User: The target is a phage tail protein from Vibrio, possibly a single domain of it, and the binder is a nanobody.

Target sequence: MLKHFISSTTGEYIKSEQLAVKMGFTTSQSLPEVELAENEYFAMLDADGKVQYWPDDANCTWQVKTRFEKVSAYNKADRVTKIFDDHSLVTDDFTLKAPNTQFDVWDEALDNWQTDLQAQYEAEVQRVTNIRESLYAQIVDRLNNEAKMIRRVEGNEAKAAEYEAQADAAYLKIRADNPWPVAPITE

Starting nanobody: EVQLVESGGRLVRTGGSLRLSCAASGFTFSMFAMGWFRQAPGKEREVVAAINRRGDSTTHASFVKGRFTISRDNAKNTVYLQMNSLKPEDTAVYYCAAMGYNYSATPELYEYWGQGTQVTVSS

In silico complex, binder last:
């Protein structure tokens, strides 16, 4: 007798096999003659949507179910990510297109993100400023302060000048390693 | 493109006054210390005056002795040099320069330079 095996947890159709004996989580009911979409499956469930050990004795029927697949989408106004249960549930205020930067602004005419180049430039200037100021205080100011102490306390002009030269070299290296960004061209 | 454009240099008589201006563009002016330098023919470039990025600290070379005053207007992206009681010795090309830290007397520490403006003081 042809039997259709089902999942004990979801009721989803697994396989068909000829069996001589009655087995739990099997049904003799023919699969519906409907064509399933890519995300659809048959499940043998009772009227309450539950899977039963003896489906044929529990008035279960084949039902068409849809697999939902979670998707991330991005709010067009603020780039905040939201997880939707399926792509078909994404509302018009969200896009599936990921922004490239935190400075991206949604452009409805282009149906895509556009980077606010001025905001990006200003943020990069602040980042470079913070890095340079930290390094200048840690290295350049320390060397210059040592030179001041050497000159005042030890009276050694040559050694103090050597420390000042090291401070200048450190300044130039920090500057070379942390260049200012190029300002965007304005129309 | 970063630009520093000096203006105001001209021929003046001894004892006269000039005001030099330096208009900045292409960078965030308020984050830079500014300096005025000068170079006469056959001489090395020397600091005339410098001002910190906020405009609340300045220094002037001893040879100007209160005759010159540096100032800045961050809203206009402009640094100025008011030059009074001019002497023939003040004849030079005057350069505006920018540095992304405290100001310095050392020209090599400045990141951006203008093309210069000629000041000539006749006897």
């Amino acid at each position: 007798m042809l039997k259709h095996f089902i999942s004990s947890t979801t009721g989803e159709y697994i396989k068909s096999e000829q069996l001589a004996v009655k087995m739990g989580f099997t049904t003799s009911q023919s699969l519906p003659e409907v064509e399933l979409a890519e995300n659809e499956y048959f499940a043998m469930l009772d009227a309450d949507g539950k899977v039963q050990y003896w489906p044929d004795d529990a008035n279960c029927t084949w039902q068409v179910k849809t697999r939902f697949e979670k998707v991330s989408a991005y709010n067009k106004a603020d780039r905040v990510t939201k997880i939707f249960d399926d792509h078909s549930l994404v509302t018009d205020d969200f896009t599936l297109k990921a922004p490239n930067t935190q400075f991206d602004v949604w452009d409805e005419a282009l149906d895509n993100w556009q980077t606010d180049l001025q905001a990006q430039y200003e943020a990069e200037v602040q980042r470079v400023t913070n890095i340079r100021e930290s390094l200048y205080a840690q290295i350049v100011d320390r060397l210059n302060n040592e030179a001041k102490m050497i000159r005042r306390v030890e009276g050694n002009e040559a050694k103090a000048a050597e420390y000042e030269a090291q401070a200048d070299a450190a300044y130039l290296k920090i500057r070379a390693d942390n260049p200012w960004p190029v300002a965007p061209i304005t129309e | 493109e970063v630009q520093l454009v000096e203006s105001g240099g001209r021929l003046v008589r001894t004892g006269g006054s000039l005001r030099l201006s330096c208009a900045a563009s292409g960078f965030t002016f308020s984050m830079f210390a500014m300096g005025w330098f000068r170079q006469a023919p056959g001489k090395e470039r020397e600091v005339v005056a410098a001002i910190n990025r906020r405009g609340d600290s300045t220094t002037h070379a001893s040879f100007v002795k209160g005759r010159f005053t540096i100032s800045r207007d961050n809203a206009k992206n402009t640094v100025y040099l008011q030059m009074n009681s001019l002497k023939p010795e003040d004849t030079a090309v005057y350069y505006c320069a920018a540095m992304g830290y405290n100001y310095s007397a050392t020209p090599e520490l400045y990141e951006y330079w203008g093309q210069g403006t000629q000041v000539t003081v006749s006897s």

Where is the site?

Expert: It is mostly helical, running along target residues Y121 to D141 and D168 to R175, with W180 and A183 in a loop. Numbering is sequential along each chain, with no antibody scheme. All structures and outcomes here are computed predictions, with no lab measurement behind them.

User: If we introduce E111D in the nanobody, should we expect it to improve?

Expert: No, expect a decline. In CDR3, E111 forms a salt bridge with the target's R132, rests against its R175 and hydrogen-bonds to its W180. With aspartate, the nanobody cannot be placed reliably. The charge is the same, so the shorter reach may be responsible.

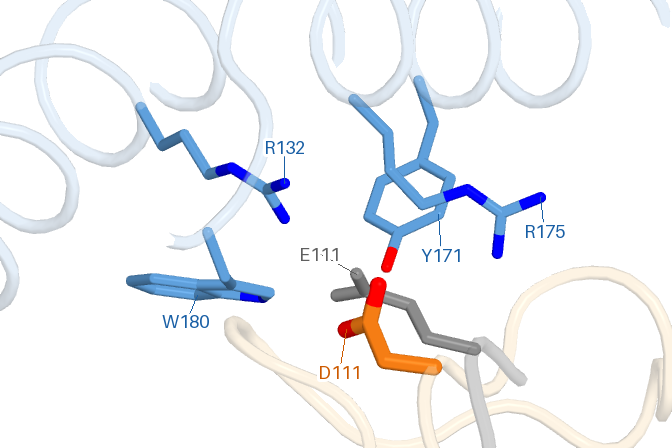
E111D beside target R132, R175 and W180, with the old side chain gray, the new one orange and target residues blue. The close-ups each come from a single predicted structure, whose polar contacts are dashed; a bond that most other predictions lack is treated as absent in the text.

User: After Y101L, does the nanobody bind more or less avidly?

Expert: Far more avidly, the predictions suggest. The CDR3 tyrosine lies against target Y136, D141 and Y171 and hydrogen-bonds to D141. Leucine instead nestles among target R132, E133, Y136 and W180, where aromatic rings and the carbon stems of charged side chains probably suit a compact hydrophobic group. Binder T28 gains a hydrogen bond to target Y121, while the backbone of binder L109 loses one to Y171. This becomes the best design so far.

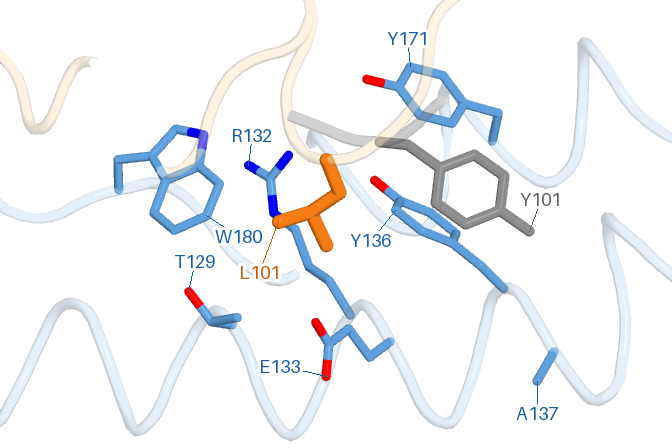
Y101L among target R132, E133, Y136, Y171 and W180.

User: Building on that, is the T106F mutant a stronger binder?

Expert: No, it is predicted to be much weaker. T106 in CDR3 only grazes target D168, and the mutant has no dependable binding arrangement. A large ring may not fit there, though so faint a contact explains little.

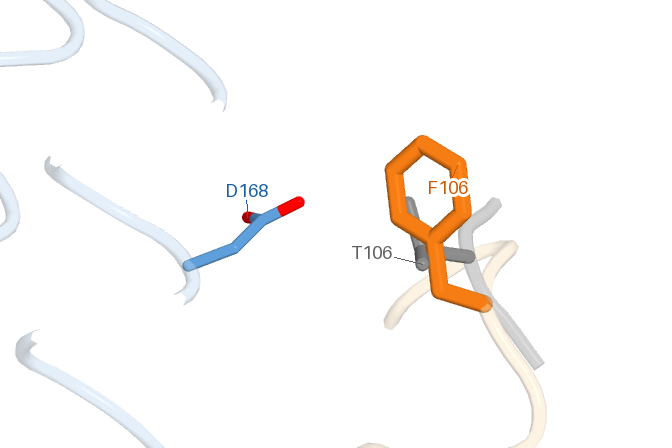
T106F near target D168.

User: Would the M99K mutant lose grip on the target?

Expert: Yes, its modelled grip loosens sharply. M99 in CDR3 leans on target Y171, and with lysine no convincing complex emerges. Both side chains are long and flexible, so the likely problem is a charge where nonpolar packing is needed.

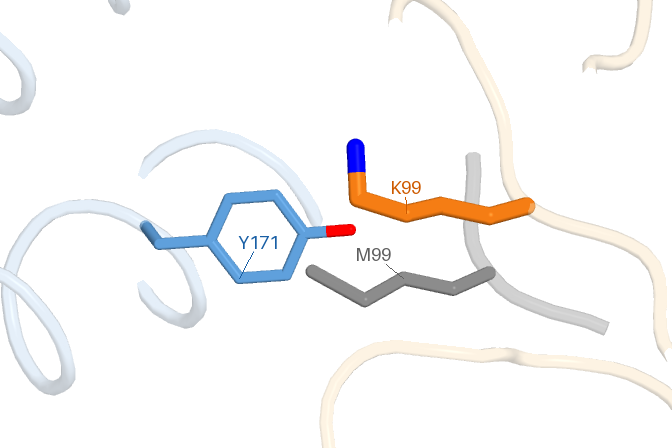
M99K near target Y171.

User: Can you tell me whether F27Y makes this a weaker binder?

Expert: Yes, much weaker in the prediction. This CDR1 residue just brushes target Y121, with or without the added hydroxyl, so the contacts don't explain the drop.

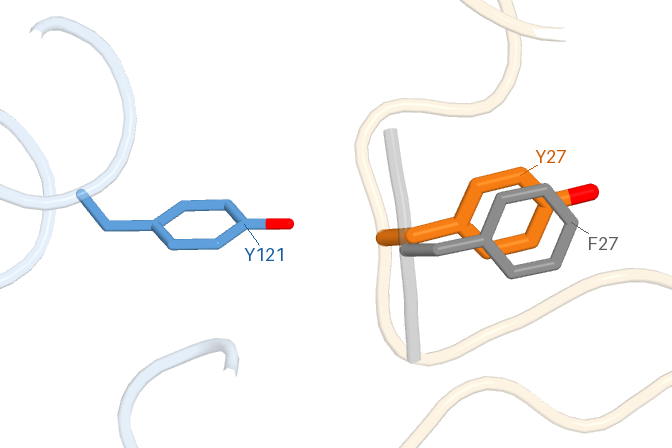
F27Y near target Y121.

User: If L101K were made, would binding suffer?

Expert: Yes, predicted binding suffers badly. Leucine sits among target R132, E133, Y136 and W180, whereas lysine leaves the nanobody's placement uncertain. E133 might offer a charge partner, but partly burying a positive group beside R132 probably costs more.

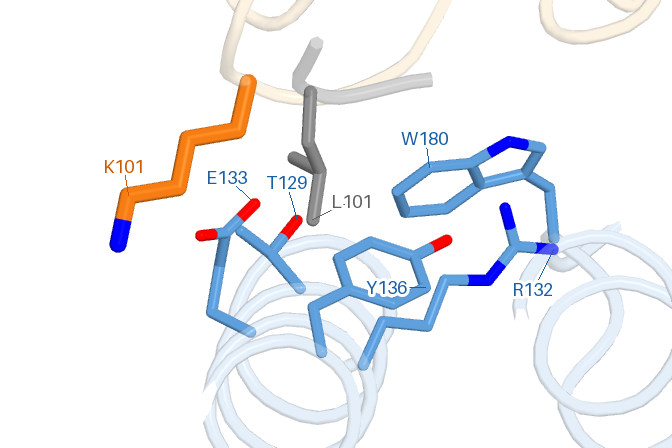
L101K among target T129, R132, E133, Y136 and W180.

User: Should we expect an improvement from L109I?

Expert: No, expect a steep decline. L109 in CDR3 fits against target D168, Y171 and L172, and its backbone hydrogen-bonds to R175. The isoleucine mutant has no reliable fit. It is similarly hydrophobic but branches nearer the backbone, which suggests that shape matters here.

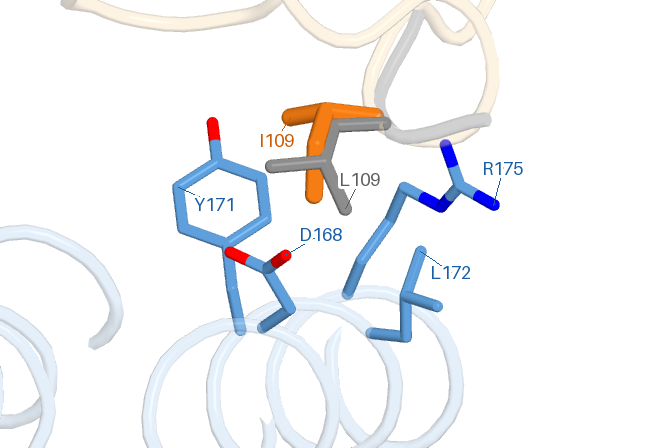
L109I beside target D168, Y171, L172 and R175.

User: After G100T/Y110I, is binding more or less avid?

Expert: Far less avid, as computed. In CDR3, the G100 backbone hydrogen-bonds to target Y171, while Y110 hardly reaches target R175. The double mutant cannot be positioned with confidence. Threonine may restrict a bend that glycine allows, but neither substitution can be blamed alone.

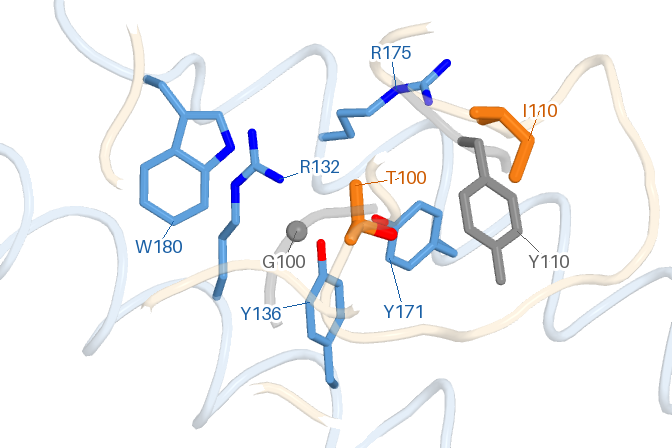
G100T/Y110I laid onto the earlier design's pose, with target R132, Y136, Y171, R175 and W180.

User: Is the Y110P mutant a stronger binder?

Expert: No, it is expected to be far weaker. Tyrosine only skims target R175, yet proline leaves no trustworthy complex. Proline constrains the backbone and might displace the binder's neighboring L109 and E111.

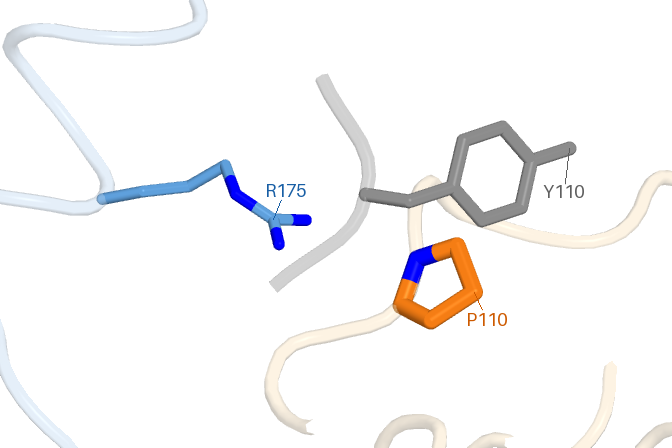
Y110P near target R175.

User: Would L109N/E111S loosen the nanobody's grip?

Expert: Yes, the predicted grip loosens greatly. Beforehand, L109 contacts target D168, Y171, L172 and R175, while E111 pairs with target R132 and meets R175 and W180. Afterward, the binding arrangement is uncertain. Asparagine makes a hydrophobic position polar and serine removes a charge, so either or both could be responsible.

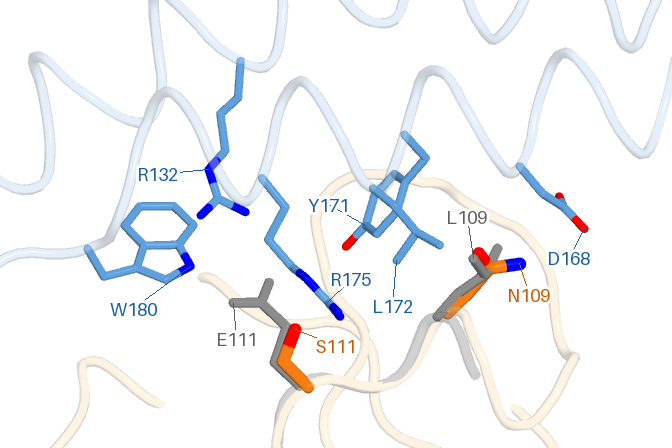
L109N/E111S laid onto the earlier design's pose, with target R132, D168, Y171, L172, R175 and W180.

User: Does T28K/Y110W make it a weaker binder?

Expert: Not weaker; it is predicted to be stronger, in fact. In CDR1, T28 hydrogen-bonds to target Y121 and rests on V125. Lysine keeps the V125 contact, bonds to Y121 through its backbone and adds a salt bridge with target E122. W110, like the tyrosine before it, scarcely meets target R175. Binder M31 and L101 both settle against target T129, though L101 gives up its contact with E133.

The salt bridge is a plausible cause, but the two substitutions' effects cannot be separated. Both join Y101L in the best design so far.

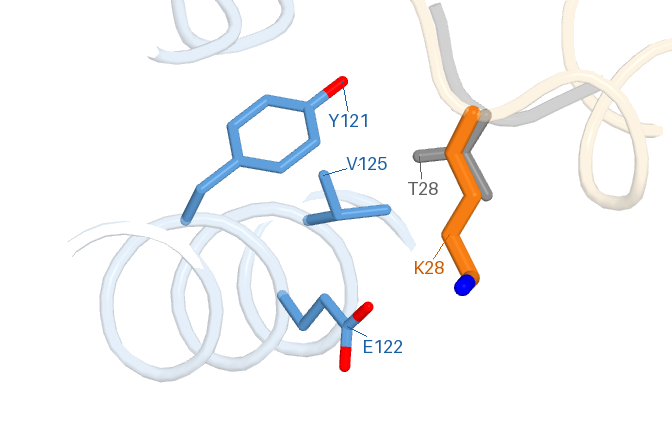
T28K beside target Y121, E122 and V125.

User: If N102R were added, would binding suffer?

Expert: No, modelled binding actually improves. N102 in CDR3 has no consistent contact with the target. Arginine forms salt bridges with target E133 and D141 and lies along Y136 and Y171, and the backbone hydrogen bond from binder G100 to Y171 returns. A long, positive side chain seems well matched to this acidic and aromatic patch. The substitution is carried forward.

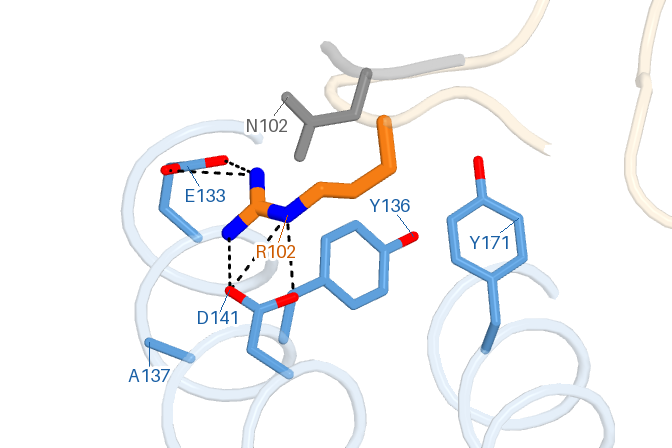
N102R among target E133, Y136, D141 and Y171.

User: If we introduce M99V, should the binder improve?

Expert: No, expect a large decline. Methionine presses against target Y171, which valine hardly reaches. Y171 also loses its hydrogen bond with binder G100 and its contact with binder R102, so methionine may support this whole stretch of CDR3.

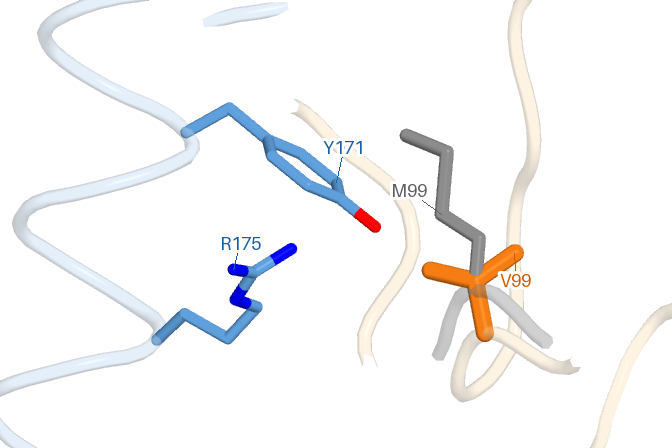
M99V near target Y171 and R175.

User: After L101Y, does this design bind more or less avidly?

Expert: Much less avidly, by prediction. Leucine now touches target T129, R132, E133, Y136 and W180, while the restored tyrosine keeps only E133. Binder G100 and R102 also lose their hold on target Y171. Leucine is favored with or without the later substitutions, probably because the larger ring fits poorly.

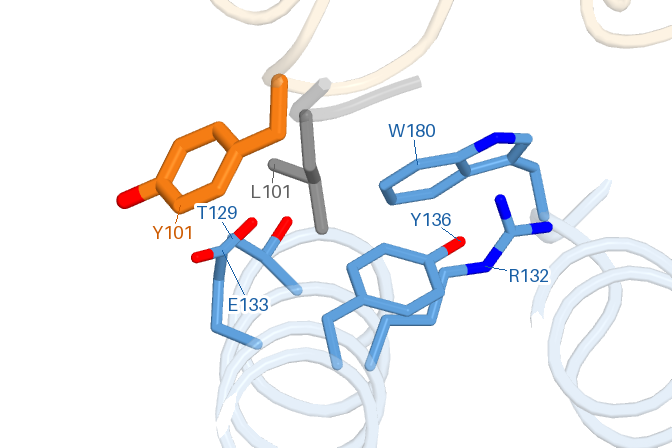
L101Y among target T129, R132, E133, Y136 and W180.

User: Is the E111R mutant stronger?

Expert: No, it is computed to be far weaker. In the best design so far, E111 rests against target R175, though its earlier salt bridge is no longer evident. With arginine, there is no reliable placement. Repulsion from target R132 and R175 is a reasonable explanation.

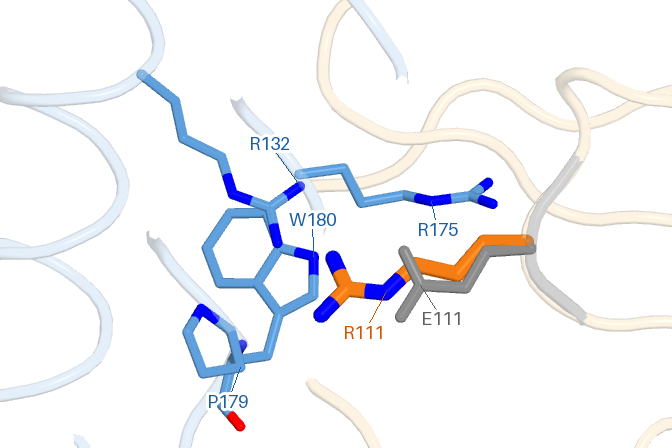
E111R laid onto the earlier design's pose, with target R132, R175, P179 and W180.

User: Would the M99Y mutant lose grip?

Expert: Yes, its grip is expected to loosen. Unlike methionine on target Y171, tyrosine finds no lasting contact. Elsewhere, binder K28 shifts its packing from target V125 to Y121, R102 gains packing against target D141, and the E108 backbone bonds to target R175. These gains apparently fail to offset the losses, which include binder G100's bond to Y171 and L101's contact with target W180.

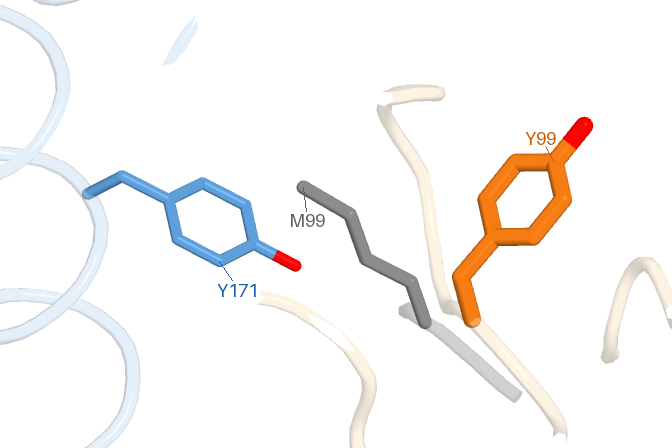
M99Y near target Y171.

User: Which design is best overall?

Expert: The one carrying T28K/Y101L/N102R/Y110W. It ranks far above the start, and its interface is predicted with confidence.

Its sequence: EVQLVESGGRLVRTGGSLRLSCAASGFKFSMFAMGWFRQAPGKEREVVAAINRRGDSTTHASFVKGRFTISRDNAKNTVYLQMNSLKPEDTAVYYCAAMGLRYSATPELWEYWGQGTQVTVSS

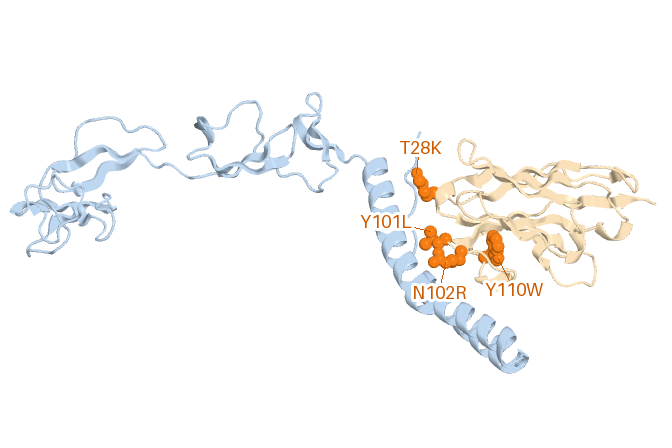
The whole final complex, with the target pale blue, the binder pale orange and the side chains that differ from the start as orange spheres.

User: What does this target want from a binder?

Expert: The predictions favor closely fitted hydrophobic side chains in CDR3: leucine at 101 against target Y136 and W180, methionine at 99 against Y171, and leucine at 109 against Y171 and L172. Around them, they favor complementary charges, with arginine at 102 for target E133 and D141, and glutamate at 111 beside R175. In CDR1, M31 and F32 cover target T129 and W180. Lysine at 28 reaches target E122, although its benefit is seen only together with tryptophan at 110.

They disfavor lysine or tyrosine at 99 and 101, valine at 99, isoleucine at 109, and a shorter or positive side chain at 111. Keeping glycine at 100 looks prudent, though the evidence comes from a double mutant. Positions with little target contact also need care, since F27Y, T106F and Y110P all sharply weaken predicted binding.